# Reading an antibody interface with RecX, residue by residue

A lone tyrosine stands out among the charged and small side chains of a largely helical site on the regulatory protein RecX from Pseudomonadaceae. The binder studied here, an antibody Fv, meets that ring with both its heavy and light chains.

RecX target: MADIDPDQQRRECEARYWLKRGFTSKEKVAELEKLLTSTRGANGVAYLVEEMRRQWGRRAEWLGGRNG

Starting design: VH: QVQLVQSGAEVKKPGSSVKVSCKASGYTFTSYSLHWVRQAPGQGLEWMGIILPLSGNAYYNQRFKGRVTITADESTSTAYMELSSLRSEDTAVYYCARNSGYGMSFAYWGQGTLVTVSS VL: DIVMTQTPLSLSVTPGQPASISCRSSQSVIYNGGYDALHWYLQKPGQSPQLLIYKASNRFSGVPDRFSGSGSGTDFTLKISRVEAEDVGVYYCMQSTKDPNTFGQGTKLEIK

Folding the sequences together gives this model.
Amino acid sequence: MADIDPDQQRRECEARYWLKRGFTSKEKVAELEKLLTSTRGANGVAYLVEEMRRQWGRRAEWLGGRNG
Amino acid sequence: QVQLVQSGAEVKKPGSSVKVSCKASGYTFTSYSLHWVRQAPGQGLEWMGIILPLSGNAYYNQRFKGRVTITADESTSTAYMELSSLRSEDTAVYYCARNSGYGMSFAYWGQGTLVTVSS
Amino acid sequence: DIVMTQTPLSLSVTPGQPASISCRSSQSVIYNGGYDALHWYLQKPGQSPQLLIYKASNRFSGVPDRFSGSGSGTDFTLKISRVEAEDVGVYYCMQSTKDPNTFGQGTKLEIK
């Protein structure tokens, strides 16, 4: 039985947040990395960006709530 | 199916530099960070730095600042680590490793590259 | 830097007997109030390290269930319920909560 991982849920939610704010290009992601590194460290920023890449590839599942 | 294949062993003189390659396959190269870790003979593991291949941004263990440069070539799915001003203490096996996607752990490791620094 | 201290540095175990390895950090490895970014690796003789446990207690894919991890904050334990010959090697803990990532000094497991 798979349990919901609250940490992974937070990671996915944050990734989607930044993607919705337009951080969807190489240049914008590089800017986000520099913005967050002082508070998150390089590991934490890499961890977020990895999830952003996965969530962008799956955007049909969550992006498109124009009527909702 | 994820594979990280590193360049071959090298013998170097003090004061020179070395550049080790890590060719990635079996996944989307820009989706995961790559790390470099070294291990001196009979010693433990030492983290050197990380690259985020999409942006090309790299971050280093302060212990190596000024001597290590980590880069990535997206077109060939290959990361590089260059260590300059080599000393005998830099004799080690150098590994590349990919983030697992789980809790900032490293699940996939290259086979290691022995760099020997001797006069 | 967060210093990771493993004990013991070496242990010799009769096959079938349990083993326990401790890892203590000089400061908390809880990441963003959510989880412990503490991981365990095994380096078998002549091989690259392999991930055993991530986030203190989660077994990585393919890792036998005789391996378990526990602990939180600064005090962590890797347990092997019944040691087998294939478990020989050096075990490392690693924290990835704060830069730089740091490893414990390693625990060499041998069969006696």
């Amino acid at each position: 039985m798979a349990d919901i991982d609250p940490d992974q849920q937070r990671r996915e939610c944050e990734a989607r947040y930044w993607l919705k704010r337009g951080f969807t290009s190489k240049e914008k992601v590089a800017e986000l990395e520099k913005l967050l590194t002082s508070t998150r460290g390089a590991n934490g920023v890499a961890y977020l960006v990895e999830e952003m890449r996965r969530q962008w590839g799956r955007r049909a599942e969550w992006l498109g709530g124009r009527n909702g | 199916q994820v594979q990280l294949v590193q360049s071959g062993a090298e013998v170097k003189k003090p004061g020179s530099s070395v550049k080790v390659s890590c060719k990635a396959s079996g996944y989307t190269f820009t989706s995961y960070s790559l790390h470099w870790v070294r291990q001196a003979p009979g010693q433990g593991l030492e983290w050197m730095g990380i690259i985020l291949p999409l942006s090309g941004n790299a971050y280093y263990n302060q212990r190596f600042k000024g001597r290590v440069t980590i880069t990535a070539d997206e077109s060939t799915s290959t990361a590089y680590m260059e260590l300059s001003s080599l000393r005998s203490e830099d004799t080690a096996v150098y590994y590349c490793a990919r983030n697992s996607g789980y809790g900032m752990s490293f699940a996939y490791w290259g086979q290691g590259t022995l760099v020997t620094v001797s006069s | 830097d967060i210093v990771m201290t493993q004990t013991p540095l070496s242990l010799s175990v009769t096959p079938g007997q349990p083993a326990s390895i401790s890892c203590r950090s000089s400061q908390s490895v809880i990441y963003n109030g959510g989880y412990d970014a503490l991981h365990w690796y095994l380096q078998k003789p002549g091989q690259s390290p392999q991930l055993l446990i991530y986030k203190a207690s989660n077994r990585f894919s393919g890792v036998p269930d005789r391996f378990s991890g526990s602990g939180s904050g600064t005090d962590f334990t890797l347990k092997i319920s019944r040691v087998e010959a294939e478990d020989v090697g050096v075990y490392y803990c690693m924290q990835s909560t704060k830069d730089p990532n740091t490893f414990g000094q390693g625990t060499k497991l041998e069969i006696k």

All structures are modelled, and whether a replacement strengthens, weakens or preserves binding is decided by computation, not measurement. Numbering runs sequentially along each chain and follows no antibody scheme. Each variant is built on and compared with the running best, which is initially the starting design.

## Heavy-chain Ser55Arg and Asn99Asp

Heavy-chain Ser55, in CDR-H2, rests against RecX Ala30 and hydrogen-bonds to Glu33. Heavy-chain Asn99, in CDR-H3, lies against RecX Glu50. With both replaced, predicted affinity falls. Arg55 forms a salt bridge with the target's Glu33, but Asp99 puts a negative charge beside Glu50. Repulsion is a plausible cost, though the arginine's bulk may also contribute.

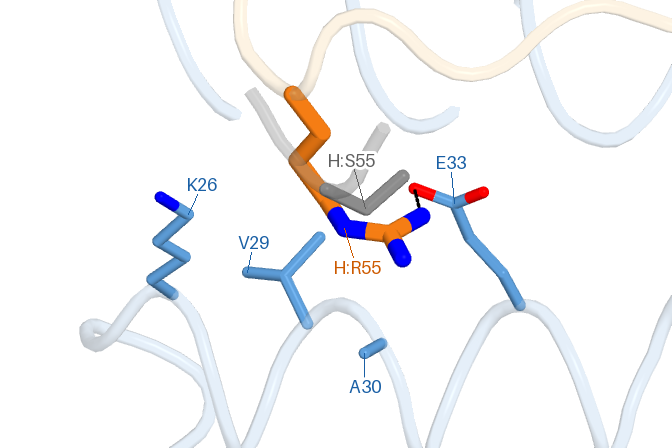
Heavy-chain Ser55Arg, with the old side chain in gray, the new one in orange, and RecX Lys26, Val29, Ala30 and Glu33 in blue. Only one of the repeated predictions is pictured each time, with dashes for its possible hydrogen bonds; the text counts only contacts that most of the models share.

## Heavy-chain Thr28Glu

Thr28, in CDR-H1, only grazes RecX Arg53. Glutamate here is predicted to be tolerated, and the starting design remains the running best. A salt bridge to Arg53 appears, but such a pair may only repay the cost of drawing its charges away from water.

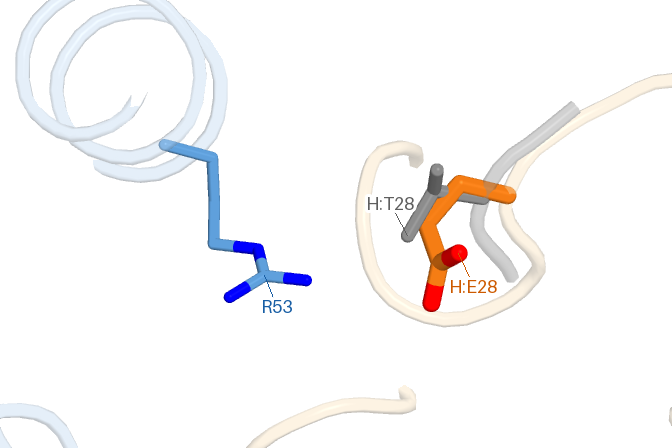
Heavy-chain Thr28Glu beside RecX Arg53.

## Heavy-chain Ser55Trp

The small serine beside RecX Ala30 and Glu33 now becomes tryptophan. The variant is a poorer predicted binder. The ring reaches target Lys26, Val29 and Val49, but the hydrogen bond to Glu33 disappears, and heavy-chain Leu54 loses its hold on Lys26 and Val29. Arg55 came with the same Leu54 losses, suggesting that large side chains here crowd their neighbour.

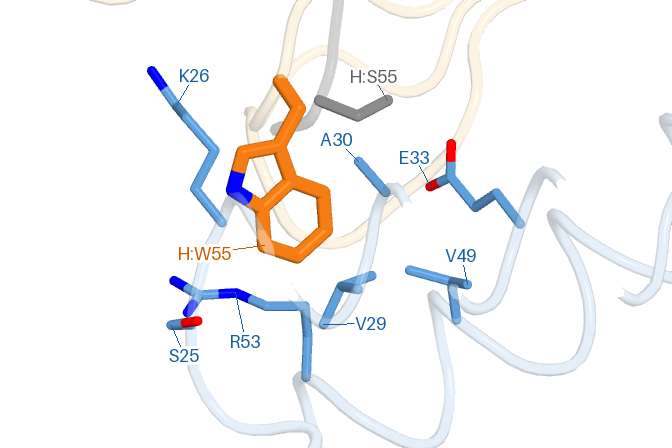
Heavy-chain Ser55Trp among RecX residues including Lys26, Val29, Glu33 and Val49.

## Light-chain Tyr35Phe

Tyr35, in CDR-L1, sits against RecX Asp7 and Tyr47, the site's lone tyrosine. Removing the light-chain residue's hydroxyl is predicted to boost binding, and Phe35 enters the running best. The ring keeps both partners. Elsewhere, heavy-chain Asn99 gains a hydrogen bond to RecX Glu50, while the heavy-chain Gly103 backbone loses one to Tyr47. These shifts do not clearly explain the gain.

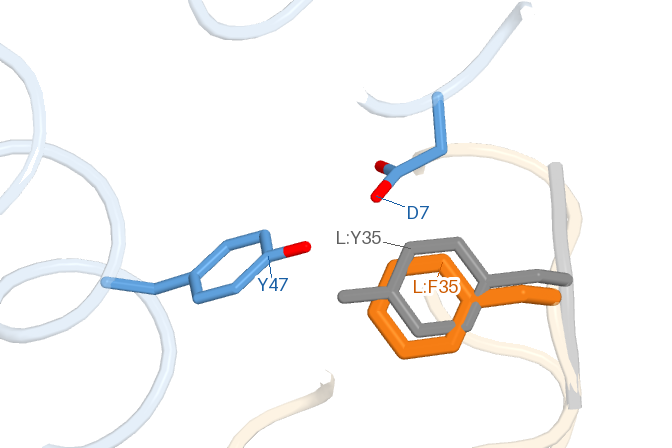
Light-chain Tyr35Phe with RecX Asp7 and Tyr47.

## Light-chain Ser96Arg

Ser96, in CDR-L3, hydrogen-bonds through its backbone to RecX Asn43. With arginine, predicted affinity holds about level, so serine stays. Arg96 keeps the backbone bond and adds packing and side-chain hydrogen bonding with Asn43, apparently for little net return.

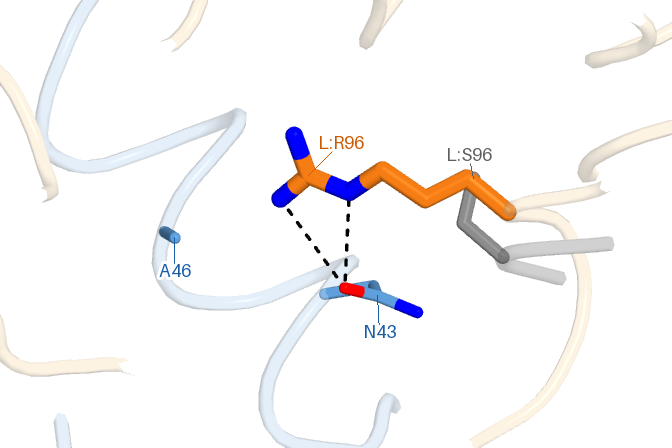
Light-chain Ser96Arg near RecX Asn43 and Ala46.

## Heavy-chain Thr28Gln and light-chain Ser96Gly

This variant alters both the threonine at the edge of RecX Arg53 and the serine bonded to RecX Asn43. The pair is predicted to be tolerated but is not carried forward. Gln28 hardly reaches Arg53, and Gly96 preserves the bond to Asn43. A backbone contact needs no side chain, which probably explains why glycine suffices.

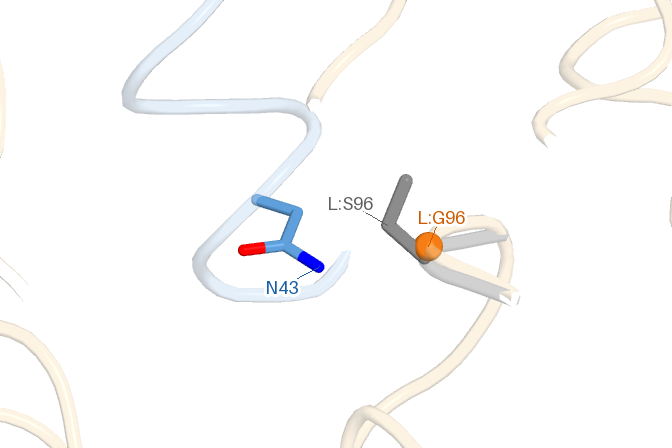
Light-chain Ser96Gly beside RecX Asn43.

## Heavy-chain Asn57Met and Tyr59His

In CDR-H2, Asn57 hydrogen-bonds to RecX Glu33, while Tyr59 bonds to RecX Thr37 and leans on Thr37 and Ala42. Replacing both is predicted to diminish binding. Met57 lies against Glu33 and Thr37, His59 keeps only Ala42, and light-chain Asp99 loses contact with target Gly41 and Ala42. The lost hydrogen bonds may be responsible, but neither replacement can be blamed alone.

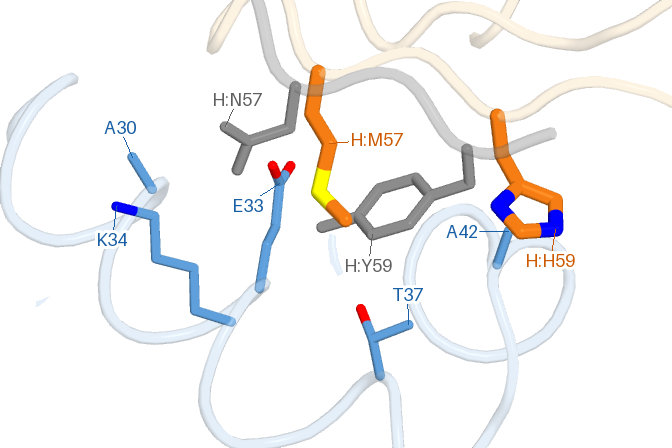
Heavy-chain Tyr59His and Asn57Met with RecX Ala30, Glu33, Lys34, Thr37 and Ala42.

## Heavy-chain Thr28Ile

Thr28, with its faint contact to RecX Arg53, is exchanged for a nonpolar side chain. Predicted binding is essentially unchanged, and the running best stands. Isoleucine also just brushes Arg53. With charged, polar and hydrophobic replacements all behaving alike, this position appears peripheral.

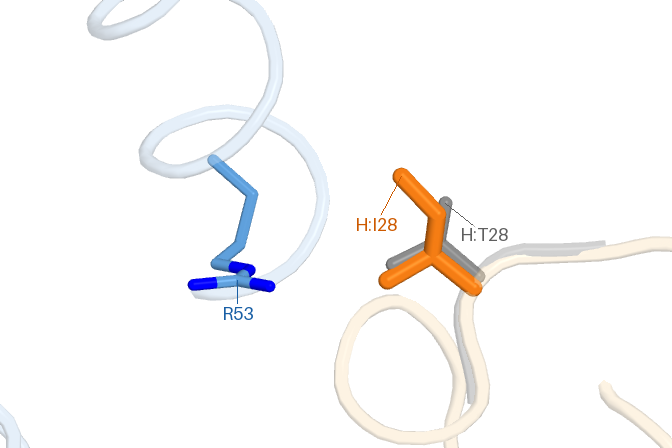
Heavy-chain Thr28Ile near RecX Arg53.

## Light-chain Phe35Tyr and Asp99Asn

Phe35 contacts RecX Asp7 and Tyr47. Asp99, in CDR-L3, rests on RecX Gly41 and hydrogen-bonds to the backbone of Ala42. Together the replacements are predicted to be damaging. Tyr35 keeps the ring's contacts, but Asn99 has no stable partner on the target. Restoring the hydroxyl undoes an earlier gain, so the cost of losing aspartate is uncertain.

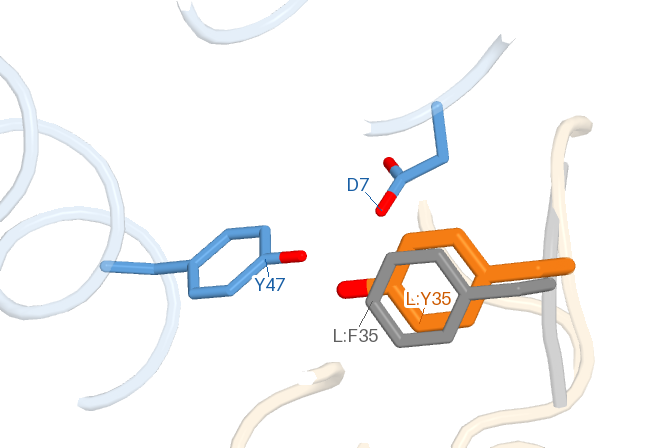
Light-chain Phe35Tyr with RecX Asp7 and Tyr47.

## Heavy-chain Thr30Gln

Thr30, in CDR-H1, hydrogen-bonds to RecX Arg53. The glutamine variant is a comparable predicted binder and is not adopted. Gln30 scarcely meets Arg53, and heavy-chain Leu54 and Glu74 lose their contacts with RecX Lys26. The threonine's hydrogen bond seems dispensable.

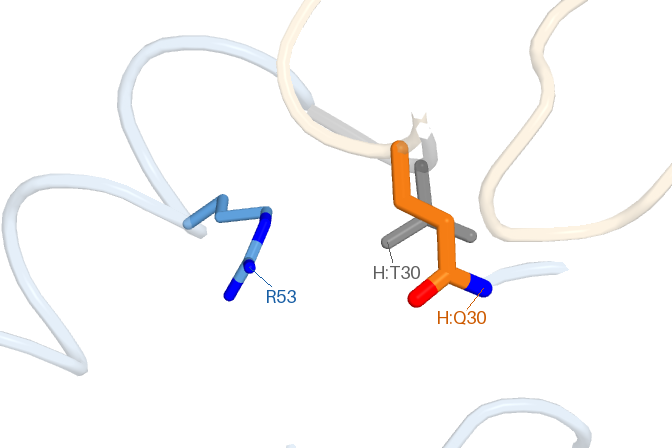
Heavy-chain Thr30Gln beside RecX Arg53.

## Heavy-chain Leu54Tyr and light-chain Gly34Ser

In the running best, Leu54 of CDR-H2 lies against RecX Lys26, and Gly34 of CDR-L1 makes only a glancing contact with RecX Arg10. Predicted affinity rises, and both replacements are carried forward.

Tyr54 spreads across target Ser25, Lys26, Val29 and Arg53 and hydrogen-bonds to the backbone of Thr24 and Lys26. Ser34 hydrogen-bonds to target Asp7 and Arg10. Tyrosine offers a broad ring with a polar tip, while serine supplies a hydroxyl where glycine has no side chain. Either or both could account for the gain.

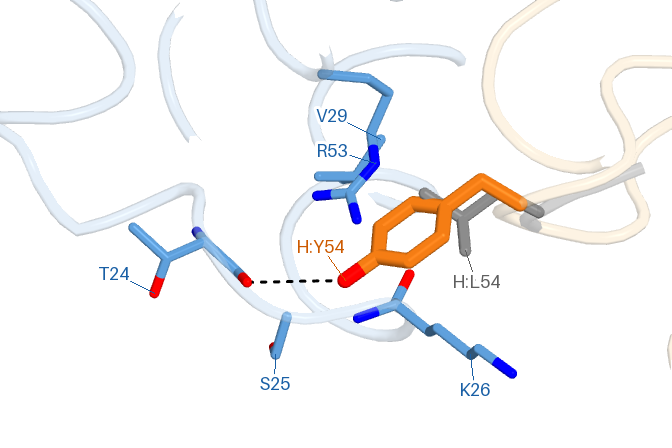
Heavy-chain Leu54Tyr with RecX Thr24, Ser25, Lys26, Val29 and Arg53.

## Heavy-chain Tyr54Asp

Aspartate replaces the ring that spans RecX Ser25, Lys26, Val29 and Arg53 and bonds to the target backbone. The result is a poorer predicted binder. Asp54 forms salt bridges with Lys26 and Arg53, but gives up the backbone bonds and all packing except on Lys26. Matching the nearby charges apparently cannot make up for the tyrosine's fit.

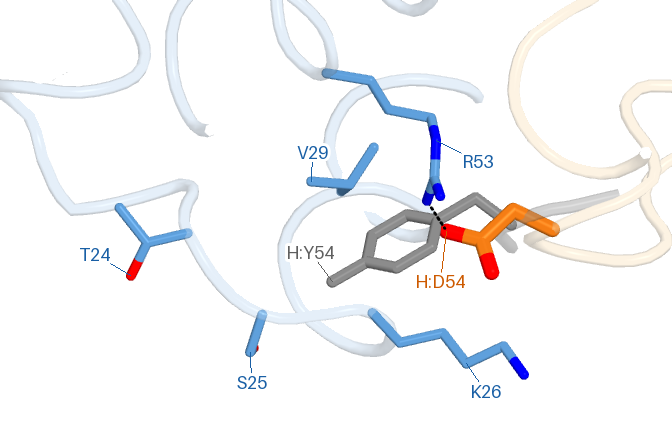
Heavy-chain Tyr54Asp with RecX Thr24, Ser25, Lys26, Val29 and Arg53.

## Heavy-chain Asn57Lys and Asn99Ser

Each asparagine hydrogen-bonds to a RecX glutamate: Asn57 to Glu33, and Asn99 to Glu50, against which it also packs. The pair of replacements is predicted to be advantageous, and both join the running best.

Lys57 stretches along target Ala30 and Glu33, Ser99 keeps the bond to Glu50, and heavy-chain Tyr59 switches its hydrogen bond from target Thr37 to Glu33. A positive charge may suit this acidic spot, although no salt bridge is modelled, and the smaller serine may fit more easily. Their contributions cannot be separated.

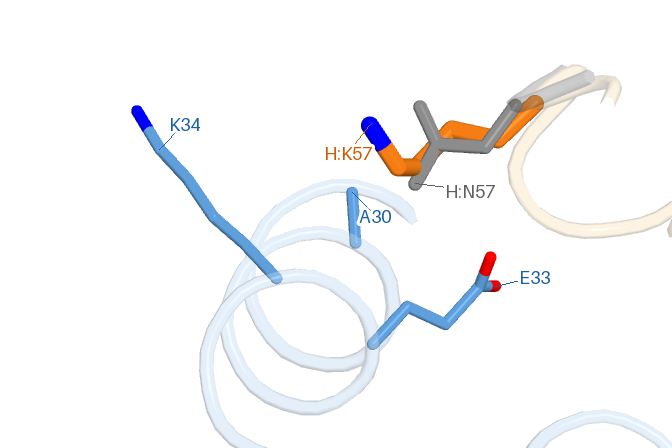
Heavy-chain Asn57Lys near RecX Ala30, Glu33 and Lys34.

## Heavy-chain Tyr54Glu

Tyr54, still bonded to the backbone of RecX Thr24 and Lys26, now gives way to the longer acidic side chain. Predicted affinity falls sharply. Glu54 touches target Val29, Val49 and Arg53 and forms a salt bridge with Arg53, but releases the stretch from Thr24 to Lys26. Heavy-chain Ser31 and Tyr32 also lose RecX Arg54. Again, charge pairing seems a poor substitute for the anchored ring.

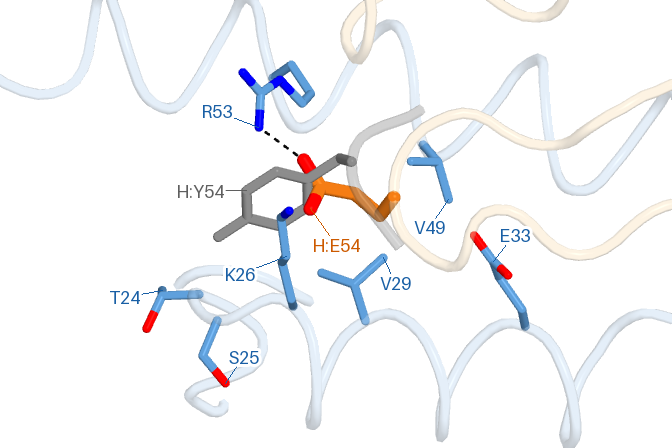
Heavy-chain Tyr54Glu among RecX residues including Thr24, Lys26, Val29, Val49 and Arg53.

## Light-chain Lys55His and Asp99Thr

Light-chain Lys55, in CDR-L2, forms a salt bridge with RecX Asp5, and Asp99 engages RecX Gly41 and Ala42. Changing both leaves predicted binding about the same, and neither replacement is kept. His55 has no lasting target contact, and Thr99 only skims Ala42 and Asn43. The lost contacts may be minor, or offset by new ones from heavy-chain Gly101 to RecX Arg54 and light-chain Tyr31 to RecX Tyr47.

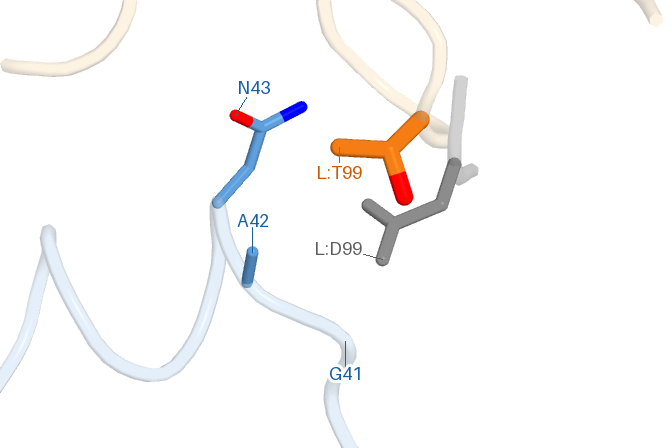
Light-chain Asp99Thr beside RecX Gly41, Ala42 and Asn43.

## Light-chain Phe35Tyr

Phe35, against RecX Asp7 and Tyr47, regains its hydroxyl with no accompanying replacement. This is predicted to be tolerated, and phenylalanine stays in the running best. Tyr35 keeps the packing and adds a hydrogen bond to Tyr47, which may repay the cost of placing a polar group there. Phenylalanine's earlier advantage seems to depend on the surrounding design.

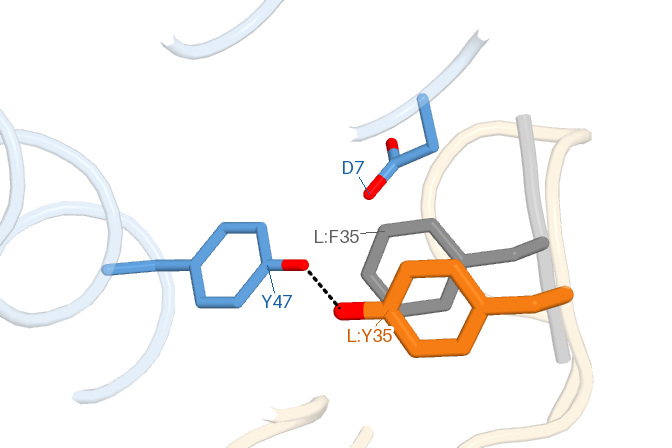
Light-chain Phe35Tyr next to RecX Asp7 and Tyr47.

## Heavy-chain Ile50Tyr and light-chain Lys55His

Ile50, in CDR-H2, lightly touches RecX Ala42, Asn43 and Ala46, while light-chain Lys55 pairs with RecX Asp5. The combination is predicted to diminish binding and is set aside.

Tyr50 presses on Ala42 and Ala46 and bonds to the Ala42 backbone, and His55 loses the salt bridge. Despite new light-chain contacts with RecX Tyr47, heavy-chain Leu52, Tyr59 and Gly101 lose target Val45, Thr37 and Arg11, respectively. Because Lys55His is tolerated in another pairing, suspicion falls on the bulky tyrosine, though it is not tested alone.

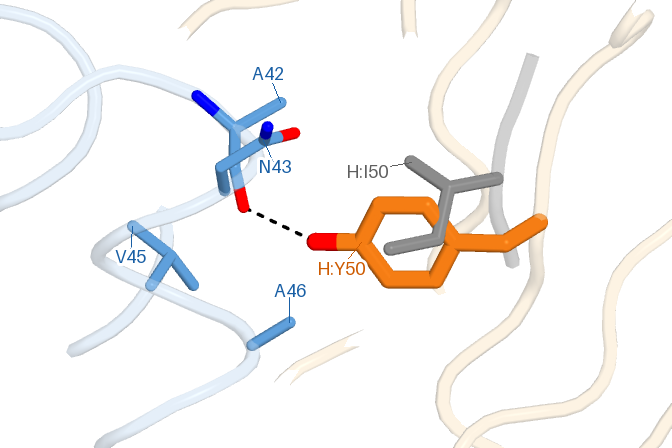
Heavy-chain Ile50Tyr with RecX Ala42, Asn43, Val45 and Ala46.

## The overall best design

The best design combines heavy-chain Leu54Tyr, Asn57Lys and Asn99Ser with light-chain Gly34Ser and Tyr35Phe. It is a far better predicted binder than the start, and its interface is modelled with confidence.

Final design: VH: QVQLVQSGAEVKKPGSSVKVSCKASGYTFTSYSLHWVRQAPGQGLEWMGIILPYSGKAYYNQRFKGRVTITADESTSTAYMELSSLRSEDTAVYYCARSSGYGMSFAYWGQGTLVTVSS VL: DIVMTQTPLSLSVTPGQPASISCRSSQSVIYNGSFDALHWYLQKPGQSPQLLIYKASNRFSGVPDRFSGSGSGTDFTLKISRVEAEDVGVYYCMQSTKDPNTFGQGTKLEIK

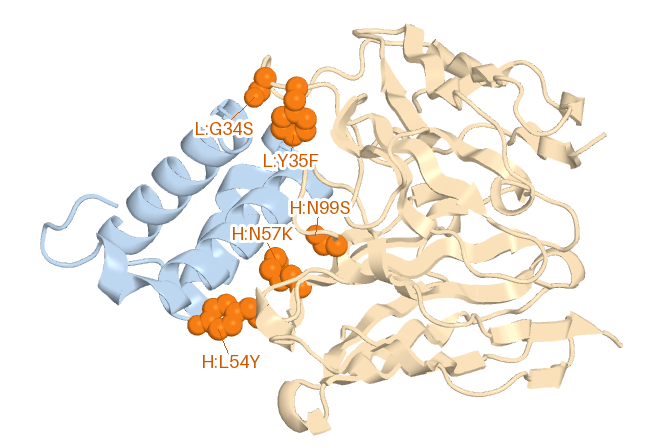
The whole final complex, with RecX in pale blue, the antibody in pale orange, and side chains that differ from the start as orange spheres.

## What RecX wants from a binder

The predictions most clearly favor tyrosine at heavy-chain 54, where it covers RecX Lys26, Val29 and Arg53 and bonds to the target backbone. Around RecX Glu33, they favor a small polar residue at heavy-chain 55, alongside hydrophobic Leu52, long, basic Lys57 and aromatic Tyr59. RecX Glu50 is met by the neutral hydroxyls of heavy-chain Ser33 and Ser99.

RecX Tyr47 is packed by heavy-chain Met104 and an aromatic ring at light-chain 35, where phenylalanine and tyrosine fare alike in the final setting. Light-chain Ser34 bonds to target Asp7 and Arg10, while light-chain Asn101 and the Ser96 backbone hold target Asn43. Support for light-chain Ser34 and heavy-chain Lys57 and Ser99 comes only from paired replacements. Heavy-chain 28 and 30 and light-chain 96 accept the alternatives tried.

The predictions disfavor acids at heavy-chain 54 and bulk at heavy-chain 55. Less certainly, they argue against an acid at heavy-chain 99, a large ring at heavy-chain 50, and stripping the hydrogen bonds from heavy-chain 57 and 59 together. No variant that adds a salt bridge improves predicted binding, so the models favor close fit and well-placed hydrogen bonds over charge pairing alone.